Client: The target is a DUF3168 domain-containing protein from Burkholderiales, possibly just one domain of it: MANSAEAIVFAALKSLVPNSDGTFRVYPDVAPAGVARPYITYQAVGGPSPNYLNNTVDLQNARMQVNVWADSRSVANSIMQAAIAALAGPAIKATTIGAPVSTYEADTKLYGSREDFSIWFYP

The starting design is a 74-residue minibinder: QGDGEELTKKQFYAEMFKRLVGIFKRDGEYNKDSPKDIELLVKISWRAFKIVNADKKIYTWKDFREYAAVAFPQ

Modelled complex:
């Protein structure tokens, strides 16, 4: 049972970027040094506070930022679209917040695609 | 290819490869290394497609078109 938006994102995206040893290149916050490209990071970046007056506190929302990191712009963008399809699909029904934002990390020479998602979950 | 007709993995790979080539060319990013990148992206797309359609025993061309509308808006 998923009990956090982080767990939902990991579970939805992990099989997109598997390693041959059965691990996955999907990481909370920051990827380990030396990770193979492409990879995905995710982090909570906000969300509404639980409302305890007029709603149950069981259903919650989080704003989750997902970043795809790749060696080219086209690869990063394409993987982000696959991630959007997976998260916005019928199991999770996340909604995107804005269009993906292009980023670039000069120190690592990585192209990034960043998208925020509104995700509902039961803690 | 009608919406109700079965879609095989081979057909998915072929059609997805074609679409990704088109997107890379449209964006001015197609080069000699792109076929290798696109082969990787087809695999990733297949994994995402299976996730979206995890409840189905047989995939159809309708399923493909619904996936593509989200993943490759044009």
């Amino acid at each position: 049972m998923a009990n956090s938006a982080e767990a939902i994102v990991f579970a939805a995206l992990k099989s997109l970027v598997p390693n041959s040893d059965g691990t996955f290149r999907v990481y909370p916050d920051v990827a380990p040094a030396g990770v193979a490209r492409p990879y995905i990071t995710y982090q909570a970046v906000g969300g509404p506070s639980p409302n305890y007056l007029n709603n149950t506190v069981d259903l919650q929302n989080a704003r989750m930022q997902v970043n795809v990191w790749a060696d080219s712009r086209s690869v990063a963008n394409s993987i982000m679209q696959a991630a959007i399809a997976a998260l916005a699909g019928p199991a999770i029904k996340a909604t995107t917040i804005g269009a993906p934002v292009s980023t670039y990390e000069a120190d690592t020479k990585l192209y990034g695609s960043r998208e925020d998602f509104s995700i509902w979950f039961y803690p | 290819q009608g919406d109700g007709e079965e879609l095989t993995k081979k057909q998915f790979y072929a059609e997805m490869f074609k679409r990704l080539v088109g997107i890379f060319k449209r964006d001015g990013e197609y080069n000699k290394d792109s076929p290798k990148d696109i082969e990787l992206l087809v695999k990733i797309s297949w994994r995402a497609f299976k996730i979206v359609n995890a409840d189905k025993k047989i995939y159809t061309w309708k399923d493909f078109r619904e996936y593509a509308a989200v993943a490759f808006p044009q």

Where do the two meet?

Consultant: The site centres on a target helix that presents Arg73, Ser74, Val75, Ser78, Ile79, Ala82 and Ala85, with the target's Leu16, Pro18 and Pro38 alongside. The binder's second helix lies along this surface, while its first helix and the following loop reach Ser74 and its third helix reaches Ala85. All the structures and changes in binding discussed here are predictions rather than measurements.

Client: The first candidate is Asp37Leu, in the binder's second helix. How does it compare with the starting design?

Consultant: It is expected to be a far weaker binder. Asp37 rests against the target's Val75, so leucine might seem a natural hydrophobic partner, but the mutant cannot be placed reliably on the target. Aspartate may help stabilize the beginning of its helix, though the contacts cannot confirm that. The starting design remains the current lead.

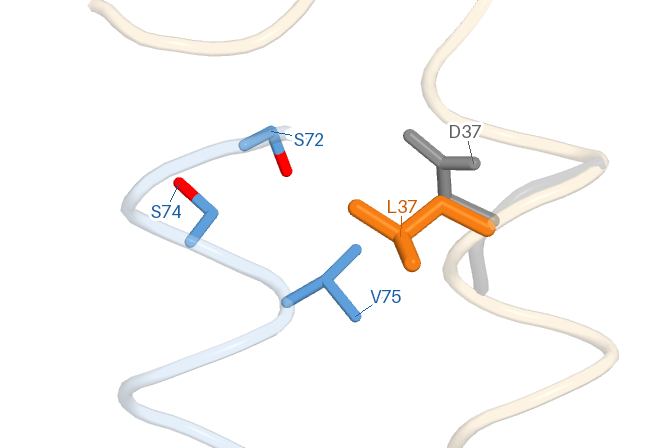
Asp37Leu laid onto the earlier design's pose near Ser72, Ser74 and Val75, with the old side chain gray, the new one orange and these target residues blue. Here and below, any dashes link polar atoms that lie close in one sampled model; the description keeps to bonds found in a majority of the models.

Client: What about Leu40Ala, one turn along?

Consultant: That is expected to give a weaker binder, so leucine stays. Leu40 touches Pro38 in a target loop, whereas alanine makes no lasting contact. A lone methyl group is probably too short to span the gap.

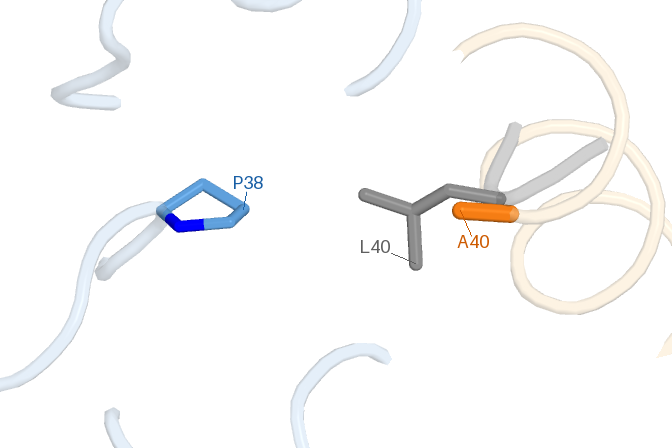
Leu40Ala beside the target's Pro38.

Client: And Phe24Trp, in the first helix?

Consultant: A much weaker binder is expected. Both rings lie against the target's Ser74, but with tryptophan, binder Glu29 loses its hydrogen bond to the Ser74 backbone. The larger ring may disturb that corner. Elsewhere, binder Arg47 and Val52 pick up target Ser15 and Pro90, respectively, apparently without compensating.

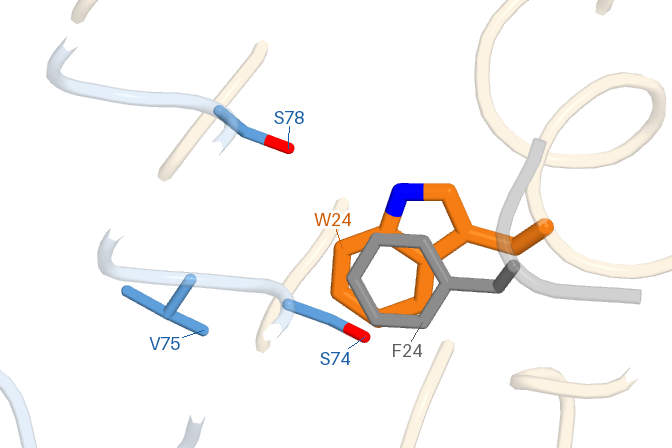
Phe24Trp with target residues Ser74, Val75 and Ser78.

Client: How does Arg47Gln fare, in the second helix?

Consultant: It is expected to bind about as well as the current lead, and is not adopted. Arginine lies against the target's Leu16 and Pro18 and hydrogen-bonds to the Leu16 backbone. The shorter, neutral glutamine trades all that for a contact with target Ser15, which suggests the hydrogen bond is dispensable.

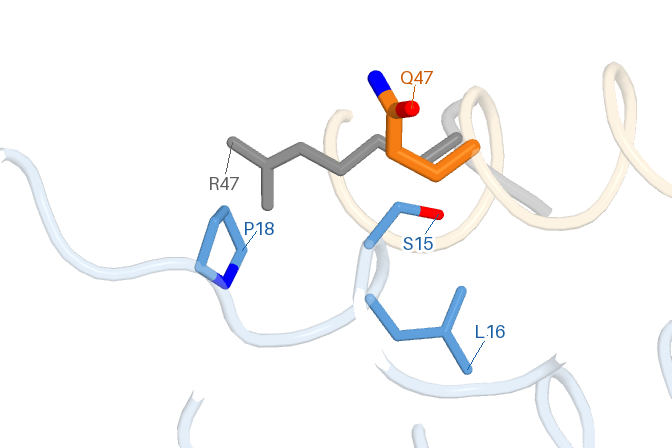
Arg47Gln near the target's Ser15, Leu16 and Pro18.

Client: What does Ile44Trp do, in the middle of that helix?

Consultant: This candidate is expected to be a far weaker binder. Ile44 nestles against the target's Leu16 and Ile79, a good match of aliphatic side chains. With tryptophan there is no dependable bound arrangement, plausibly because the bulky ring cannot fit there.

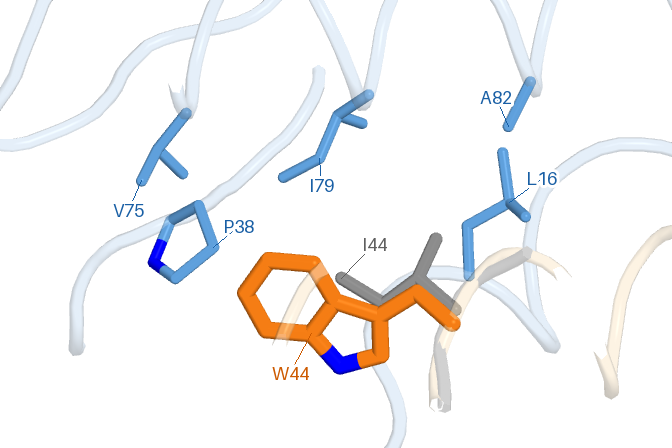
Ile44Trp among target residues Leu16, Pro38, Val75, Ile79 and Ala82.

Client: And Ala48Val, a turn further on?

Consultant: Again, the expectation is a much weaker binder. Alanine sits against the target's Ala82, while valine meets Leu16, Ala85 and Ala86 instead. Binder Val52 gains target Pro90, but binder Arg47 loses both its packing and its hydrogen bond with Leu16. The branched side chain may wedge closely fitted helices apart, so touching more residues need not mean fitting better.

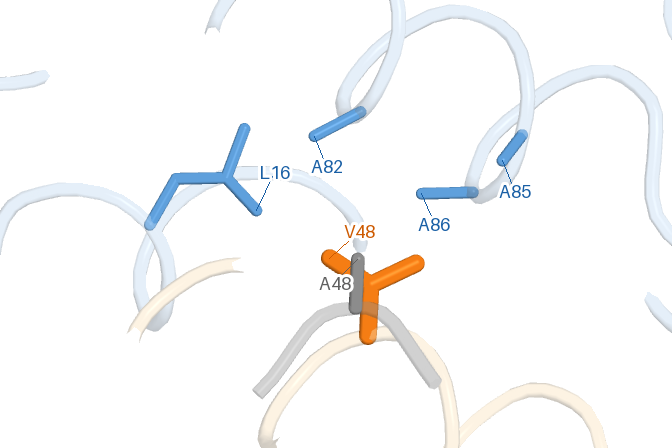
Ala48Val with the target's Leu16, Ala82, Ala85 and Ala86.

Client: What happens with Leu41Tyr, also in the second helix?

Consultant: It is expected to make a far weaker binder. Leu41 fits against Val75, Ser78 and Ile79 on the target helix, and the tyrosine version has no trustworthy placement. A rigid ring tipped with a hydroxyl is probably too large for that spot.

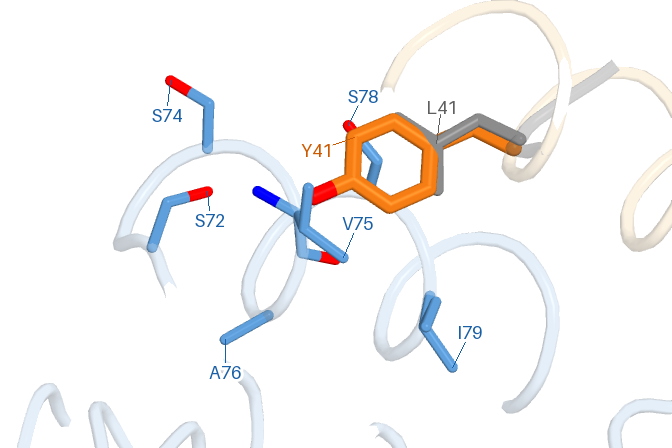
Leu41Tyr laid onto the earlier design's pose, near target residues including Val75, Ser78 and Ile79.

Client: Back at position 40, how about Leu40Met?

Consultant: This one is expected to be a stronger binder, and it becomes the current lead. Methionine keeps leucine's contact with the target's Pro38 and also reaches Val75. Taken with the alanine result, this suggests that nonpolar reach matters here, with a long, flexible chain bridging the target's loop and helix.

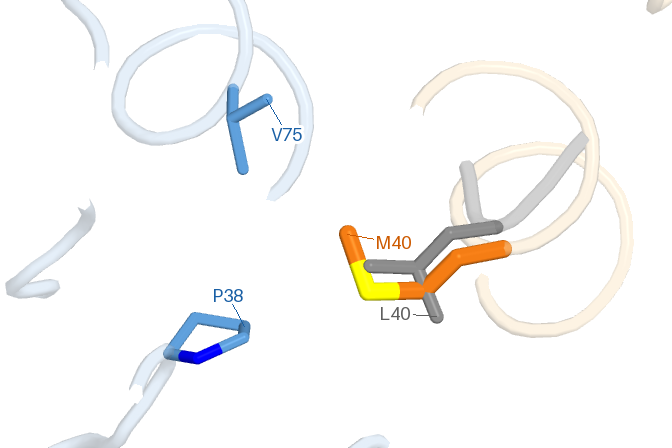
Leu40Met with the target's Pro38 and Val75.

Client: With Met40 in place, what does Ala69Pro do in the third helix?

Consultant: A far weaker binder is expected, so the mutation is dropped. Neither residue makes a steady target contact, but proline lacks the backbone hydrogen that helices rely on and may distort the fold. Consistent with a shift, binder Tyr67 loses target Ala85, and binder Glu29 loses target Arg73 and its bond to the Ser74 backbone. Meanwhile, binder Arg47 and Phe72 gain target Ser15 and Ser78.

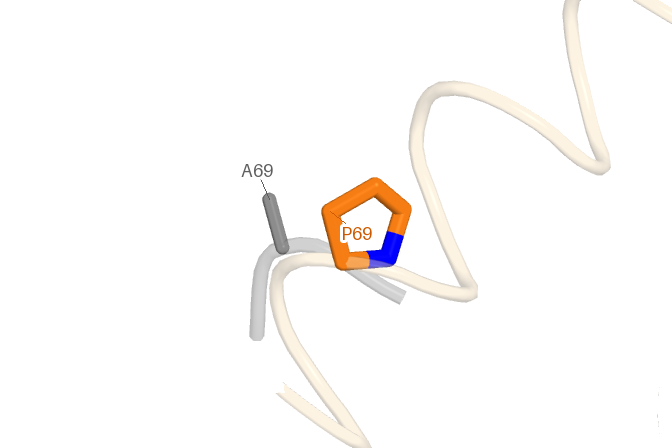
Ala69Pro, with no target residue close enough to be drawn.

Client: What about Ile51Val, late in the second helix?

Consultant: It is expected to be a stronger binder, and Val51 joins Met40 in the current lead. Both side chains touch the target's Ala86, so the differences lie elsewhere. Binder Arg47, Ala48 and Val70 gain target Ser15, Leu16 and Ile84, respectively, while binder Glu29 and Val52 let go of Arg73 and Ala85. Trimming one carbon may let the helices settle more snugly.

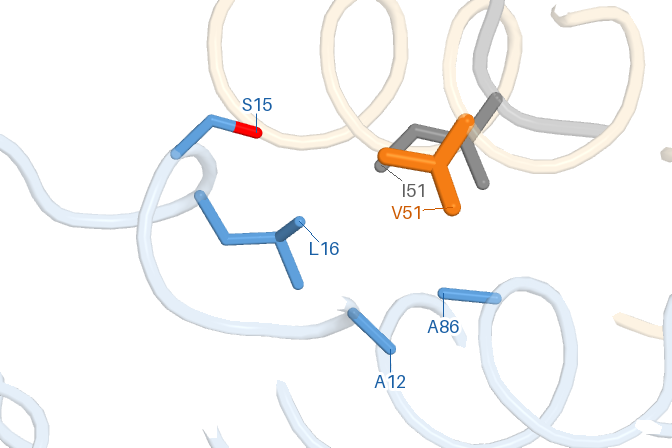
Ile51Val near target residues Ala12, Ser15, Leu16 and Ala86.

Client: And Ser45Leu, in the same helix?

Consultant: That candidate is expected to be a much weaker binder. Serine has no regular partner on the target. Leucine reaches target Ala82, but binder Ala48 loses both Ala82 and Leu16, and binder Arg47 stops packing against Leu16. Arg47 does gain a hydrogen bond to the target's Ser15 backbone, and binder Glu29 regains Arg73. Leucine seems to win its contact by displacing a better-fitting neighbour.

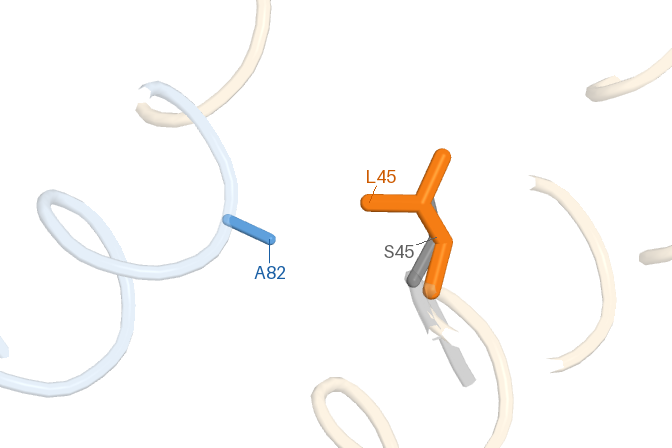
Ser45Leu beside the target's Ala82.

Client: How does Phe24Thr turn out, in the first helix?

Consultant: The expected result is a weaker binder, and phenylalanine stays. Its ring covers the target's Ser74, whereas threonine holds no steady contact, presumably because it is too short.

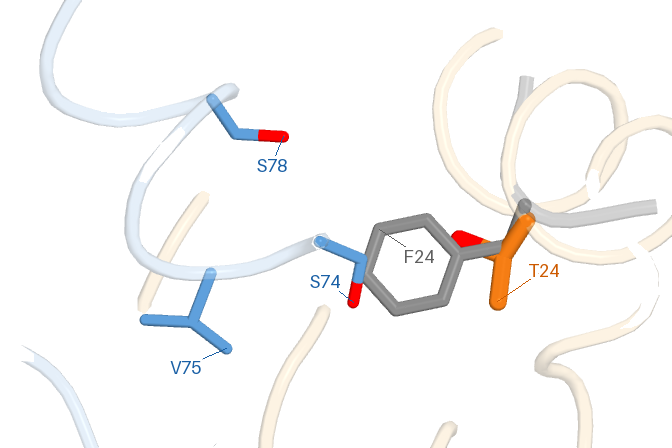
Phe24Thr with the target's Ser74, Val75 and Ser78.

Client: What of Met16Ala, earlier in that helix?

Consultant: A stronger binder is expected, so Ala16 is carried forward with Met40 and Val51. Neither methionine nor alanine here has a stable target contact. However, binder Val52 regains target Ala85, and the backbone of binder Val70 forms a hydrogen bond to target Gln81. The effect looks indirect, perhaps through how the binder's own helices pack together.

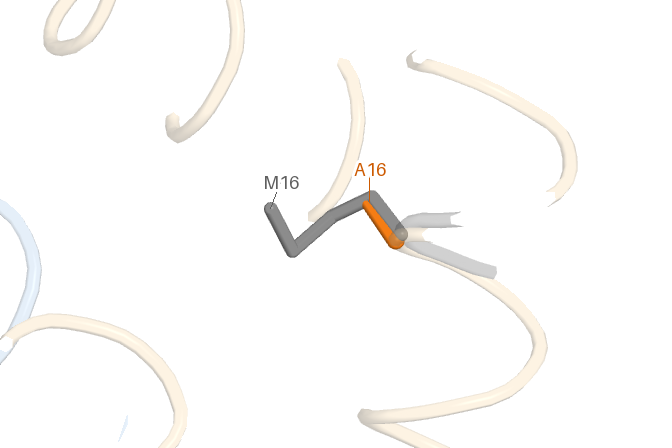
Met16Ala, with no target residue near enough to show.

Client: What does Leu41Val do in the second helix of this lead?

Consultant: It is expected to be neither a stronger nor a weaker binder, so leucine is retained. Valine keeps the target's Val75 and Ser78 but no longer reaches Ile79. A smaller aliphatic side chain appears to be tolerated where tyrosine is not.

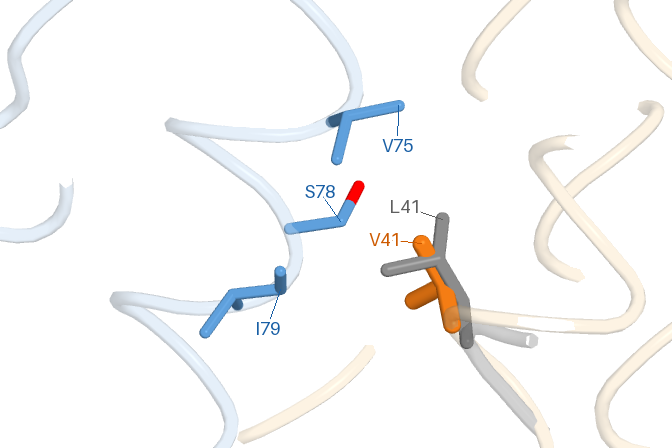
Leu41Val with target residues Val75, Ser78 and Ile79.

Client: And Glu29Phe, in the loop after the first helix?

Consultant: Binding is expected to stay about the same, and the lead is unchanged. Glutamate touches the target's Ser74 and hydrogen-bonds to both its side chain and its backbone. Phenylalanine cannot make those bonds but lies against target Arg73 and Ser74, so packing may stand in for them.

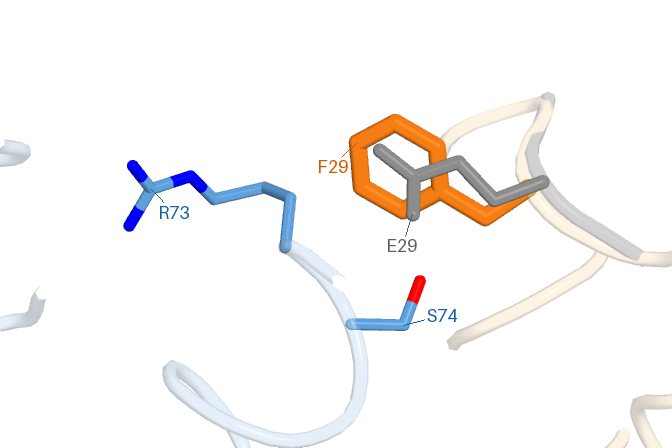
Glu29Phe beside the target's Arg73 and Ser74.

Client: What about Glu29Gln at the same position?

Consultant: That is also expected to be a comparable binder, and it is not kept. Glutamine only grazes the target's Ser74, without either hydrogen bond. Since no new packing replaces them this time, the simpler inference is that these bonds add little, as is common where water competes for polar groups.

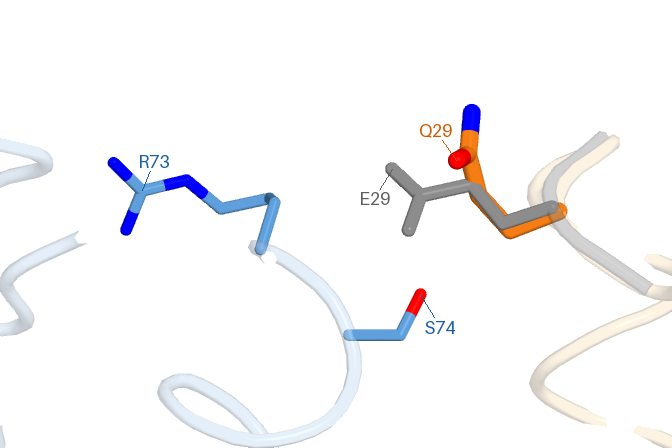
Glu29Gln near target residues Arg73 and Ser74.

Client: How does Leu41Phe compare, in the second helix?

Consultant: It is expected to be a far weaker binder. Leucine's fit against the target's Val75, Ser78 and Ile79 gives way to a complex that cannot be modelled with confidence. As phenylalanine and tyrosine fare alike while valine is tolerated, the ring's bulk is a likelier problem than tyrosine's hydroxyl.

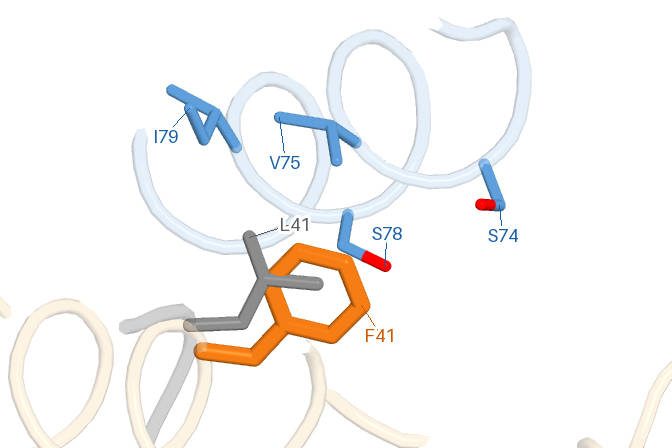
Leu41Phe among the target's Ser74, Val75, Ser78 and Ile79.

Client: Phe24Thr comes up again, now on the lead carrying Ala16. What is the outcome?

Consultant: Here it is expected to be about as strong a binder as the current lead, which keeps phenylalanine. Threonine just brushes the target's Ser74, where the ring rests against it. The same mutation is unfavourable with Met16 present, so the ring's value may depend on the rest of the binder, although so faint a contact hardly explains the difference.

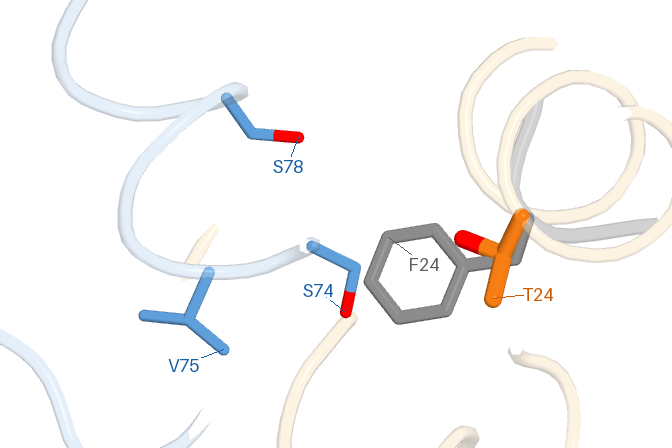
Phe24Thr near target residues Ser74, Val75 and Ser78.

Client: And Arg19Ile, in the first helix?

Consultant: No real change in binding is expected, and arginine stays. Neither side chain keeps in contact with the target, which probably explains why exchanging a charge for a hydrophobic group matters so little.

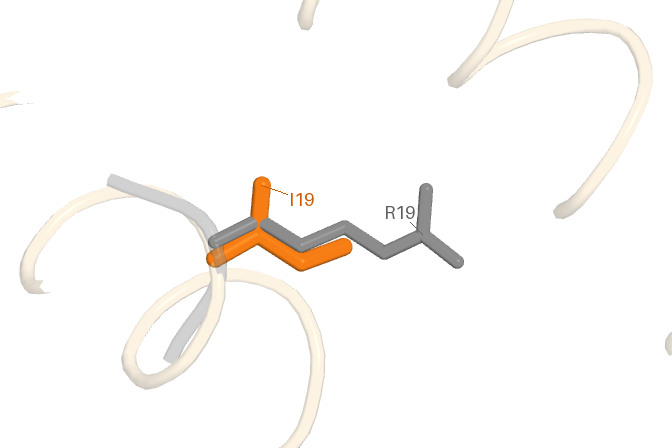
Arg19Ile, with no target residue within drawing range.

Client: Which design comes out best overall?

Consultant: Met16Ala/Leu40Met/Ile51Val, which is expected to be a far stronger binder than the starting design and has a confidently predicted interface. Its sequence is: QGDGEELTKKQFYAEAFKRLVGIFKRDGEYNKDSPKDIEMLVKISWRAFKVVNADKKIYTWKDFREYAAVAFPQ

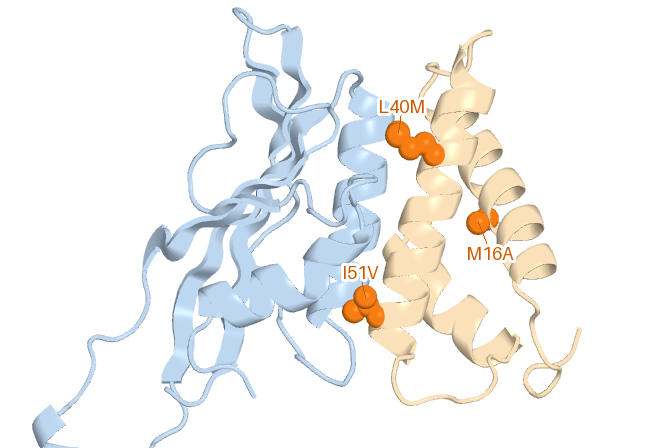
The whole final complex, with the target pale blue, the binder pale orange and the side chains changed by Met16Ala/Leu40Met/Ile51Val as orange spheres.

Client: So what does this target want from a binder?

Consultant: The predictions favor a closely fitted aliphatic face on the binder's second helix. That means a long, flexible side chain at 40 to span target Pro38 and Val75, leucine or valine at 41, and isoleucine at 44 against target Leu16 and Ile79. Further along, they favor smaller residues: serine at 45, alanine at 48 facing target Ala82, and valine at 51 facing Ala86. The third helix adds contacts with target Gln81, Ile84 and Ala85, and alanine at binder position 16 seems to help indirectly.

The hydrogen-bonding side chains at binder positions 29 and 47 look replaceable, as does Arg19, while neither alternative at 24 improves on phenylalanine. The predictions argue against aromatic rings at 41, tryptophan at 24 or 44, added bulk at 45 or 48, alanine at 40, leucine in place of Asp37, and proline at 69. Overall, they favor careful adjustments of side-chain size over simply adding hydrophobic bulk.